The target is a cyclophilin-like fold protein from Roseburia, possibly a single domain of it: MVRIQIANQTGTAEALLNDTVAARDFARRLPCTLVAVPVEDGYEAVTAKGCYDPMESVDHFASGDLVWSGGKLLFCARERAVRRPGGIMVIGHMKAGGASWQKLMGEKLSLAVIHETSRKGE

The starting binder is a nanobody, numbered sequentially along its chain: QVQLVESGGGLVQAGGSLRLSCAASGFTVRSYRMGWYRQAPGKEREFVAAIAAGSDTTYYADSVKGRFTISRDNAKNTVYLQMNSLKPEDTAVYYCAVADTRRYTPSGPVFYWGQGTQVTVSS

Folding the sequences together gives this model.
Amino acid sequence: MVRIQIANQTGTAEALLNDTVAARDFARRLPCTLVAVPVEDGYEAVTAKGCYDPMESVDHFASGDLVWSGGKLLFCARERAVRRPGGIMVIGHMKAGGASWQKLMGEKLSLAVIHETSRKGE
Amino acid sequence: QVQLVESGGGLVQAGGSLRLSCAASGFTVRSYRMGWYRQAPGKEREFVAAIAAGSDTTYYADSVKGRFTISRDNAKNTVYLQMNSLKPEDTAVYYCAVADTRRYTPSGPVFYWGQGTQVTVSS
């Protein structure tokens, strides 16, 4: 699993990306910037298209999920069942409970992989 | 309880055809996304084809488009992979898979796998 930071000038949040093909493909393109704007189910940003495995789709999302759709990234602010044959691609989830990450939306966001500091220098 | 049993693998000349079958038990294939993966020696398992739950919508890896066809027989609770115009590069163990799209985890959907069937394409 890959940890990412999402930040603007006013604060930061973290998300955990899962091990799906789409999640790994998204992570390879970081760092990046994007603007996530309000939509019915949360906040949506335009992203580059990428690779996915159709078998990794699911039938629902929850608040805090990151949903990727071949050129857009949705930061979900609600739960919804999806009723279509292809499902949706959940690639990660915002860490730390609550809606504090929503306060970062609407402005330019910087996204970057968080590399864990190694303690191997024992 | 979930069980997937692949069959139909074997040795075939390049340009030839094989049909793989995946007999499922413990669930109804109509209700779940079903797929085929393959793993060649020294390589990671890779996606080959999928068929959607509740419909005939299909998906293929670019390397097999136009040559392979996934299908489902709901009455037999079985999924097929018709493989035509086989190439030596198609040599691999082929795995049937089902994804539980109604559950997700931080690692993605839950998968169940068959034991695999060997396909060998001679040049």

All structures and binding effects described here are predicted by computation and should not be taken as experimental results.

The first variant makes two substitutions in the binder's CDR3, R102Q and P106L. Arg102 only grazes the target's Asp59, while Pro106 rests against its Met1. The predicted effect is neutral, and the starting design remains the running best. Gln102 stays at the margin, and Leu106 reaches the target's Leu16 as well as Met1. A little more hydrophobic contact at this edge apparently buys little.

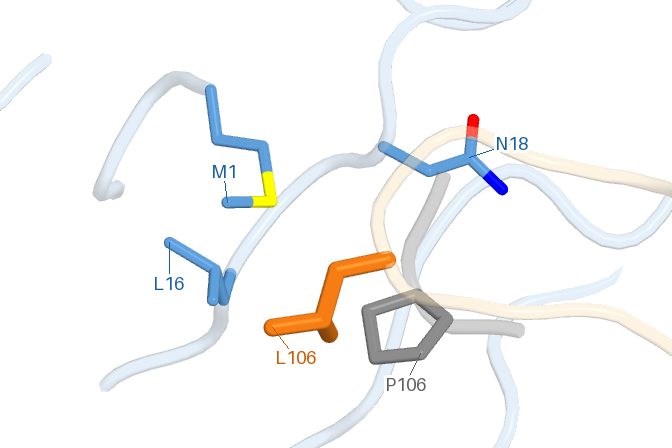
P106L beside the target's Met1, Leu16 and Asn18, with the old side chain gray, the new one orange and target residues blue. Dashes in these pictures mark polar contacts in a single prediction; a bond that most other predictions lack is treated as absent in the text.

Next come V98Y and P109D, also in CDR3. Val98 just brushes the target's Met55, and Pro109 lies against its Glu56 and Val58. This variant badly underperforms in silico, with no reliable binding pose. An aspartate at 109 would bring like charge close to Glu56 and give up the proline's rigidity, though the bulk of Tyr98 could also be responsible.

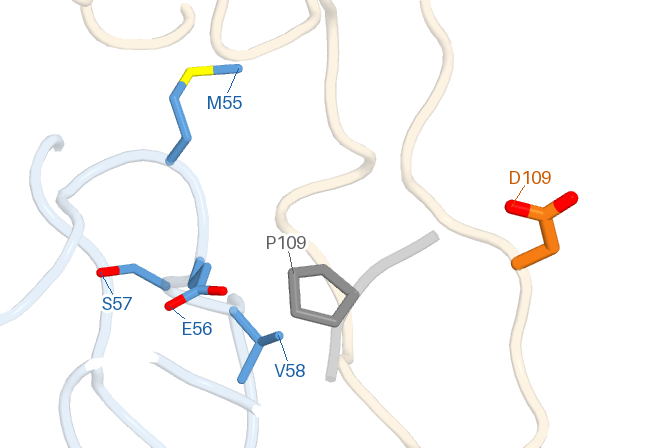
P109D laid onto the earlier design's pose, with the target's Met55, Glu56, Ser57 and Val58.

Y104F and F111Y remove a hydroxyl from one CDR3 ring and add one to another. Tyr104 packs against the target's Val58 and Val90 and hydrogen-bonds to its Asp65; Phe111 covers its Met55 and Glu56. The predicted effect is strongly negative, and the complex cannot be placed with confidence. Phenylalanine cannot make the bond to Asp65, a plausible cause, although the new hydroxyl at 111 may contribute.

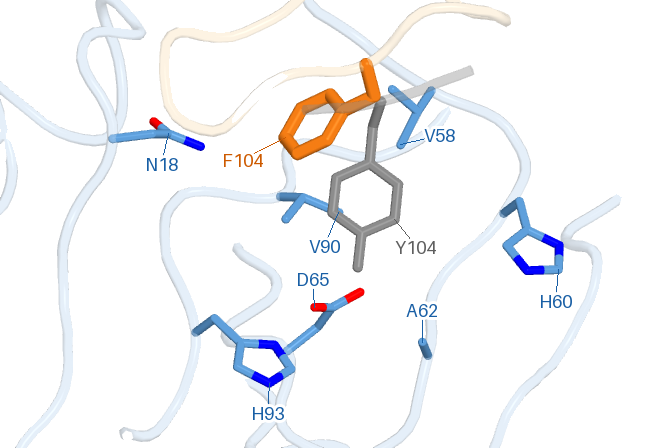
Y104F among the target's Val58, His60, Asp65 and Val90.

A97F and A99P replace two alanines at the start of CDR3, each in only glancing contact with the target's Met55. The pair underperforms the running best by a wide margin in silico and yields no trustworthy pose. Such faint contacts explain little. The ring may not fit at the base of the loop, or the proline may distort its backbone.

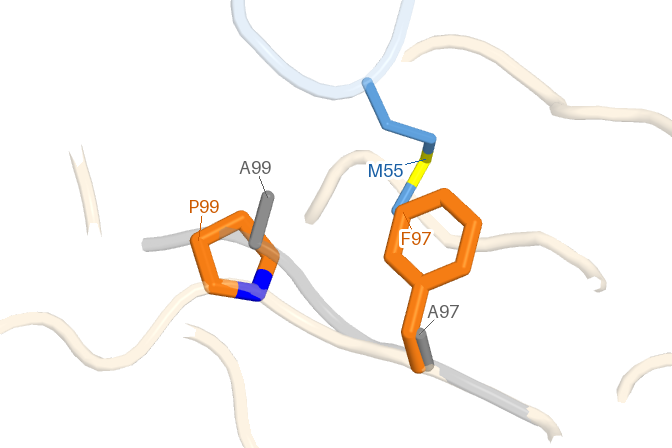
A97F and A99P laid onto the earlier design's pose, near the target's Met55.

The following variant combines A50L in CDR2 with Y104R. Ala50 sits against the target's Met55, and Tyr104 spans its Val58, Val90 and Asp65. Here the predicted effect is sharply negative, with no dependable pose. Arginine could in principle pair with Asp65, but it is a poor replacement for a ring lying on two valines. Leucine may also take up room that Met55 needs.

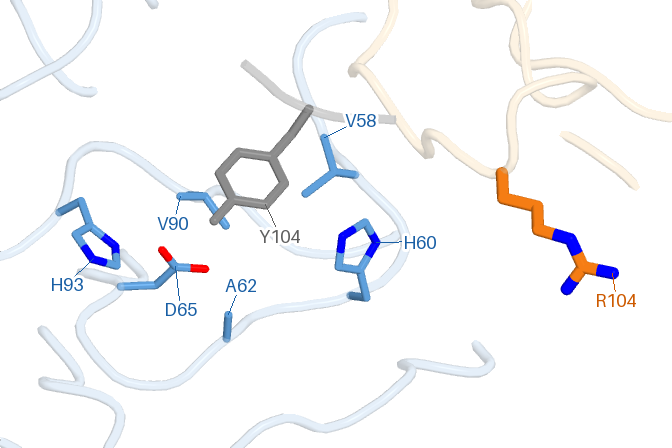
Y104R laid onto the earlier design's pose, with the target's Val58, His60, Asp65 and Val90.

G35R in CDR1 is then paired with F111I. Gly35 lies just within reach of the target's Met55, and Phe111 presses on both Met55 and Glu56. In silico the variant underperforms severely, and its placement is uncertain. A long, charged side chain where there was none could crowd the space around the methionine. This variant cannot tell us what the isoleucine does on its own.

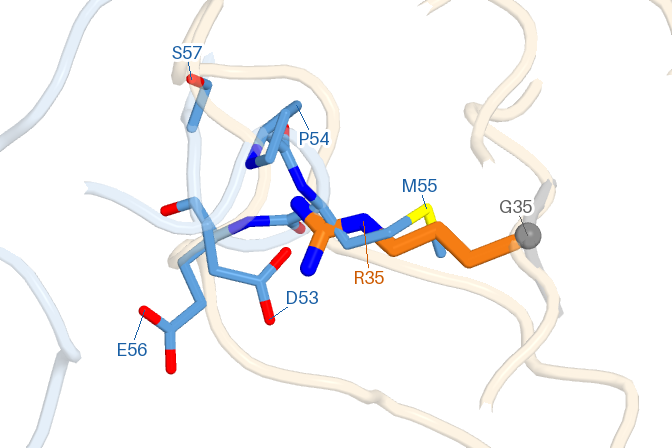
G35R laid onto the earlier design's pose, beside the target's Asp53 through Ser57.

A97T and F111L alter two CDR3 neighbors of the target's Met55, the alanine touching it lightly and the phenylalanine lying across it and Glu56. The predicted effect is very negative, again without a credible pose. Position 97 has now been enlarged in two unfavorable variants, hinting that space there is tight, but leucine may also fit poorly at 111.

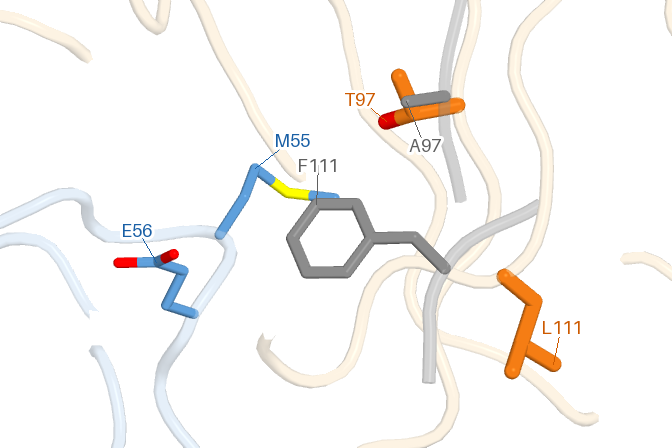
F111L and A97T with the target's Met55 and Glu56.

The next substitutions are T101S and S107R in CDR3. Thr101 packs against the target's Val58 and hydrogen-bonds to its Asp59, including a bond between the two backbones. Ser107 only skims the target's Met1, Asn18 and Asp19. This variant outperforms the starting design in silico and becomes the running best. Arg107 lies along Met1 and forms a salt bridge with Asp19, while Ser101 keeps the Val58 contact and the backbone bond but loses the other bond to Asp59. The new charge pair is the likelier source of the gain, though the substitutions are not tested separately.

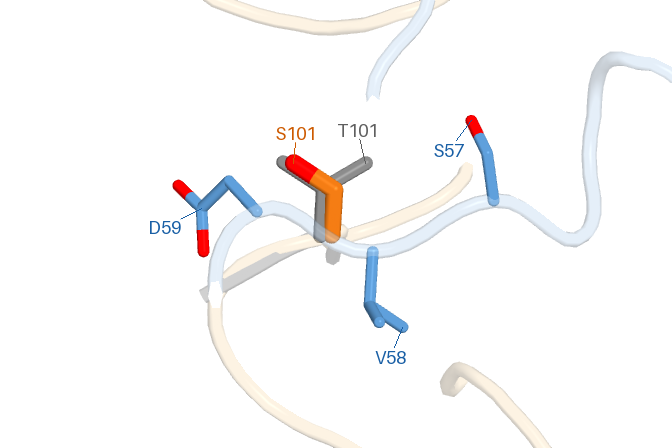
T101S alongside the target's Ser57, Val58 and Asp59.

On that background, G35D and G108R put side chains on two binder glycines. Gly35 is at the fringe of the target's Met55, and Gly108 in CDR3 is barely in contact with its Asn18 and Thr20. The predicted effect is heavily negative, and no convincing pose emerges. Both charges have now fared poorly at 35, suggesting a problem of space or burial. The loop may also depend on glycine's flexibility at 108.

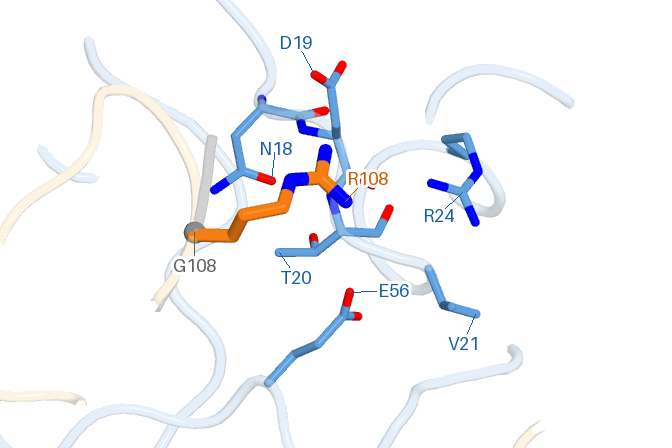
G108R laid onto the earlier design's pose, near the target's Asn18, Asp19, Thr20 and Glu56.

R33K changes CDR1, and S101T restores the original threonine. In the running best, Arg33 lies against the target's Met55 and Ser57 and hydrogen-bonds to the latter, while Ser101 meets its Val58 and the backbone of Asp59. The predicted effect is positive, and both substitutions are carried forward. Lys33 keeps the Met55 contact and a bond to Ser57, and adds a bond to the backbone of the target's Pro54. Thr101 packs against Asp59 as well as Val58. Elsewhere, the binder's Tyr104 gains packing on Asp65 and Val90, while its Ala52 and Ala99 lose contact with Pro85 and Met55, respectively. The slimmer lysine may fit better beside the target's short helix, and threonine's methyl may improve the packing.

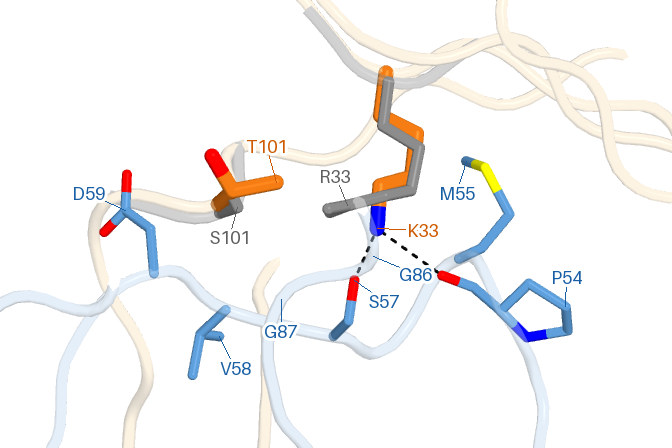
R33K and S101T with the target's Pro54, Met55, Ser57, Val58 and Asp59.

K33T and P106V follow. Lys33 engages the target's Pro54, Met55 and Ser57, whereas Pro106 now only brushes its Met1 and Asn18. The variant falls well behind, underperforming in silico with no reliable pose. Threonine is probably too short to make lysine's hydrogen bonds. Since leucine was tolerated at 106, suspicion falls mainly on position 33, although a branched valine could affect the loop differently.

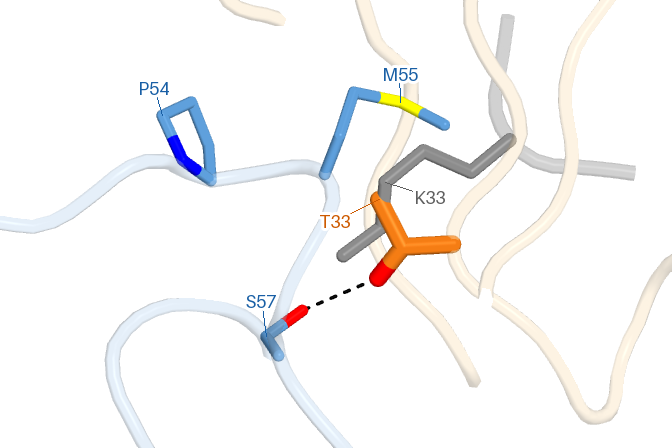
K33T facing the target's Pro54, Met55 and Ser57.

V110T and F111I change adjacent residues late in CDR3. Val110 has no persistent contact with the target, and Phe111 still rests on its Met55 and Glu56. The pair outperforms the running best in silico and takes its place. Thr110 likewise stays off the target, Ile111 packs against Met55 alone, and the binder's Tyr59 gains a hydrogen bond to the backbone of the target's Gly86. The smaller hydrophobic side chain may let the binder settle differently, but the contacts do not fully explain the gain. Isoleucine is evidently acceptable here, which points to Arg35 as the trouble in the earlier variant containing F111I.

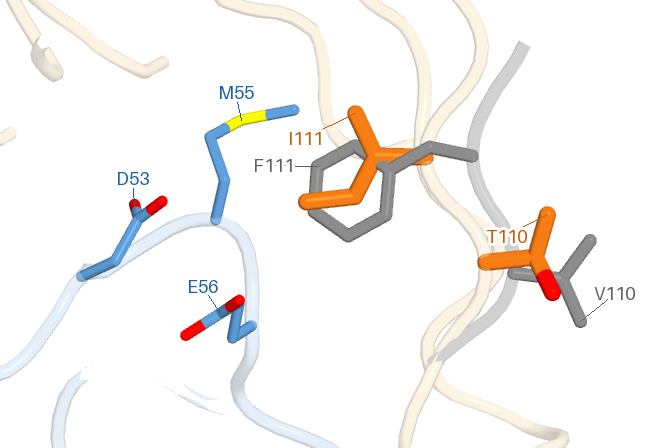
F111I and V110T with the target's Asp53, Met55 and Glu56.

Next are S55G in CDR2 and G108K. The binder's Ser55 grazes the target's Pro85, and Gly108 sits lightly by its Asn18 and Thr20. The predicted effect is strongly negative. Gly55 has no lasting target contact, while Lys108 forms a salt bridge with Asp19 and leans on Thr20. However, Thr101 loses its hydrogen bonds to the target's Asp59, and Tyr104 comes off Val58. A side chain at 108 may pull CDR3 out of position, consistent with the earlier arginine, so that a new salt bridge costs more than it brings.

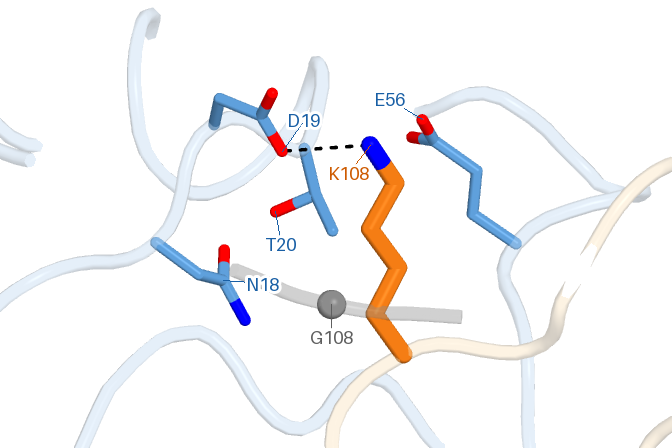
G108K near the target's Asn18, Asp19, Thr20 and Glu56.

K33Q comes with I111F, a return to phenylalanine. Both old residues touch the target's Met55, and Lys33 also bonds to its Pro54 backbone and Ser57. This combination underperforms greatly in silico. Gln33 keeps those contacts and adds a bond to the Met55 backbone, and Phe111 regains Glu56. The binder's Thr101 and Arg102 pick up packing on Ser57 and Asp59, but Tyr59 loses its bond to Gly86, Tyr104 leaves Val58 and Arg107 leaves Met1. Removing a positive charge near this acidic surface may hurt, and the restored ring may shift the pose.

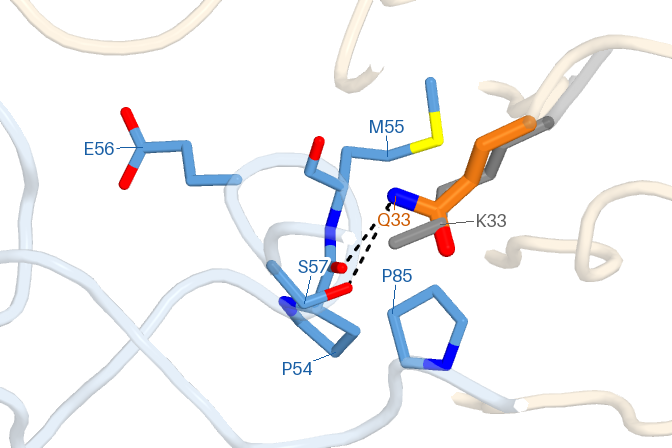
K33Q with the target's Pro54, Met55, Glu56, Ser57 and Pro85.

A97G and V98I remove a methyl group from one CDR3 residue and add one to the next. Both Ala97 and Val98 have only slight contact with the target's Met55. The predicted effect is again strongly negative. The new residues remain just as marginal, and the binder's Tyr59 loses its bond to the target's Gly86. The contacts hardly account for so large a drop; these positions may instead support the base of the loop.

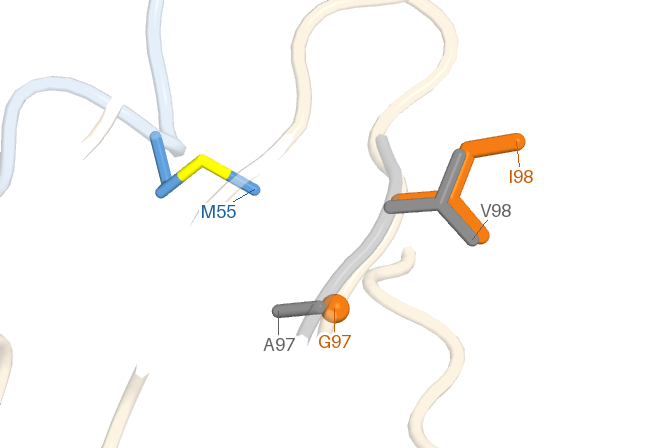
A97G and V98I near the target's Met55.

The best design overall is the one reached with V110T and F111I. It differs from the start by R33K, S107R, V110T and F111I, far outperforms it in silico, and has a confidently predicted interface.

Its sequence is: QVQLVESGGGLVQAGGSLRLSCAASGFTVRSYKMGWYRQAPGKEREFVAAIAAGSDTTYYADSVKGRFTISRDNAKNTVYLQMNSLKPEDTAVYYCAVADTRRYTPRGPTIYWGQGTQVTVSS

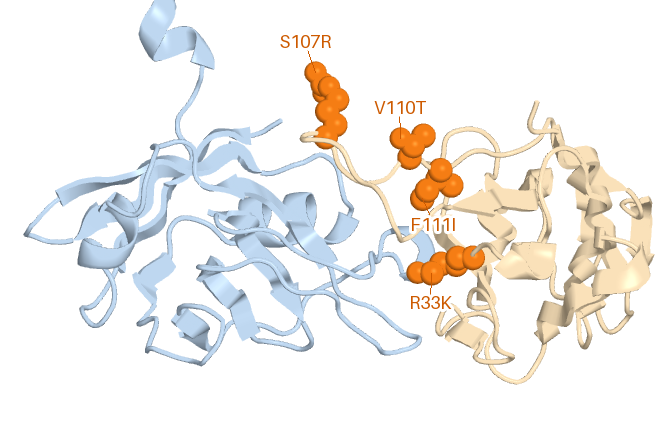
The whole final complex, with the target pale blue, the binder pale orange and side chains that differ from the start as orange spheres.

The predictions favor a binder that encloses the target's helical Met55. The binder's framework residues Tyr37 and Phe47 supply aromatic walls, with Tyr37 also bonding to the target's Asp53, while a small Ala50 and an aliphatic Ile111 complete the site. Position 33 does best with lysine, long enough to pack against Met55 and bond to the Pro54 backbone and Ser57. The binder's Tyr59 covers Pro54 and bonds to the backbone of Gly86.

Along CDR3, the predictions favor threonine at 101 to pair with the target's Asp59, tyrosine at 104 to cover Val58 and Val90 while bonding to Asp65, proline at 109 against Glu56 and Val58, and arginine at 107 to meet Asp19.

They argue against charged side chains at the binder's Gly35 and Gly108, an acid at 109, a short or neutral residue at 33, and replacing Tyr104 or the small residues at 97 through 99. Because every substitution came with a partner, these preferences remain inferences. Added contacts seem to help the modelled binding only when the existing ones around Met55 and along CDR3 stay largely in place.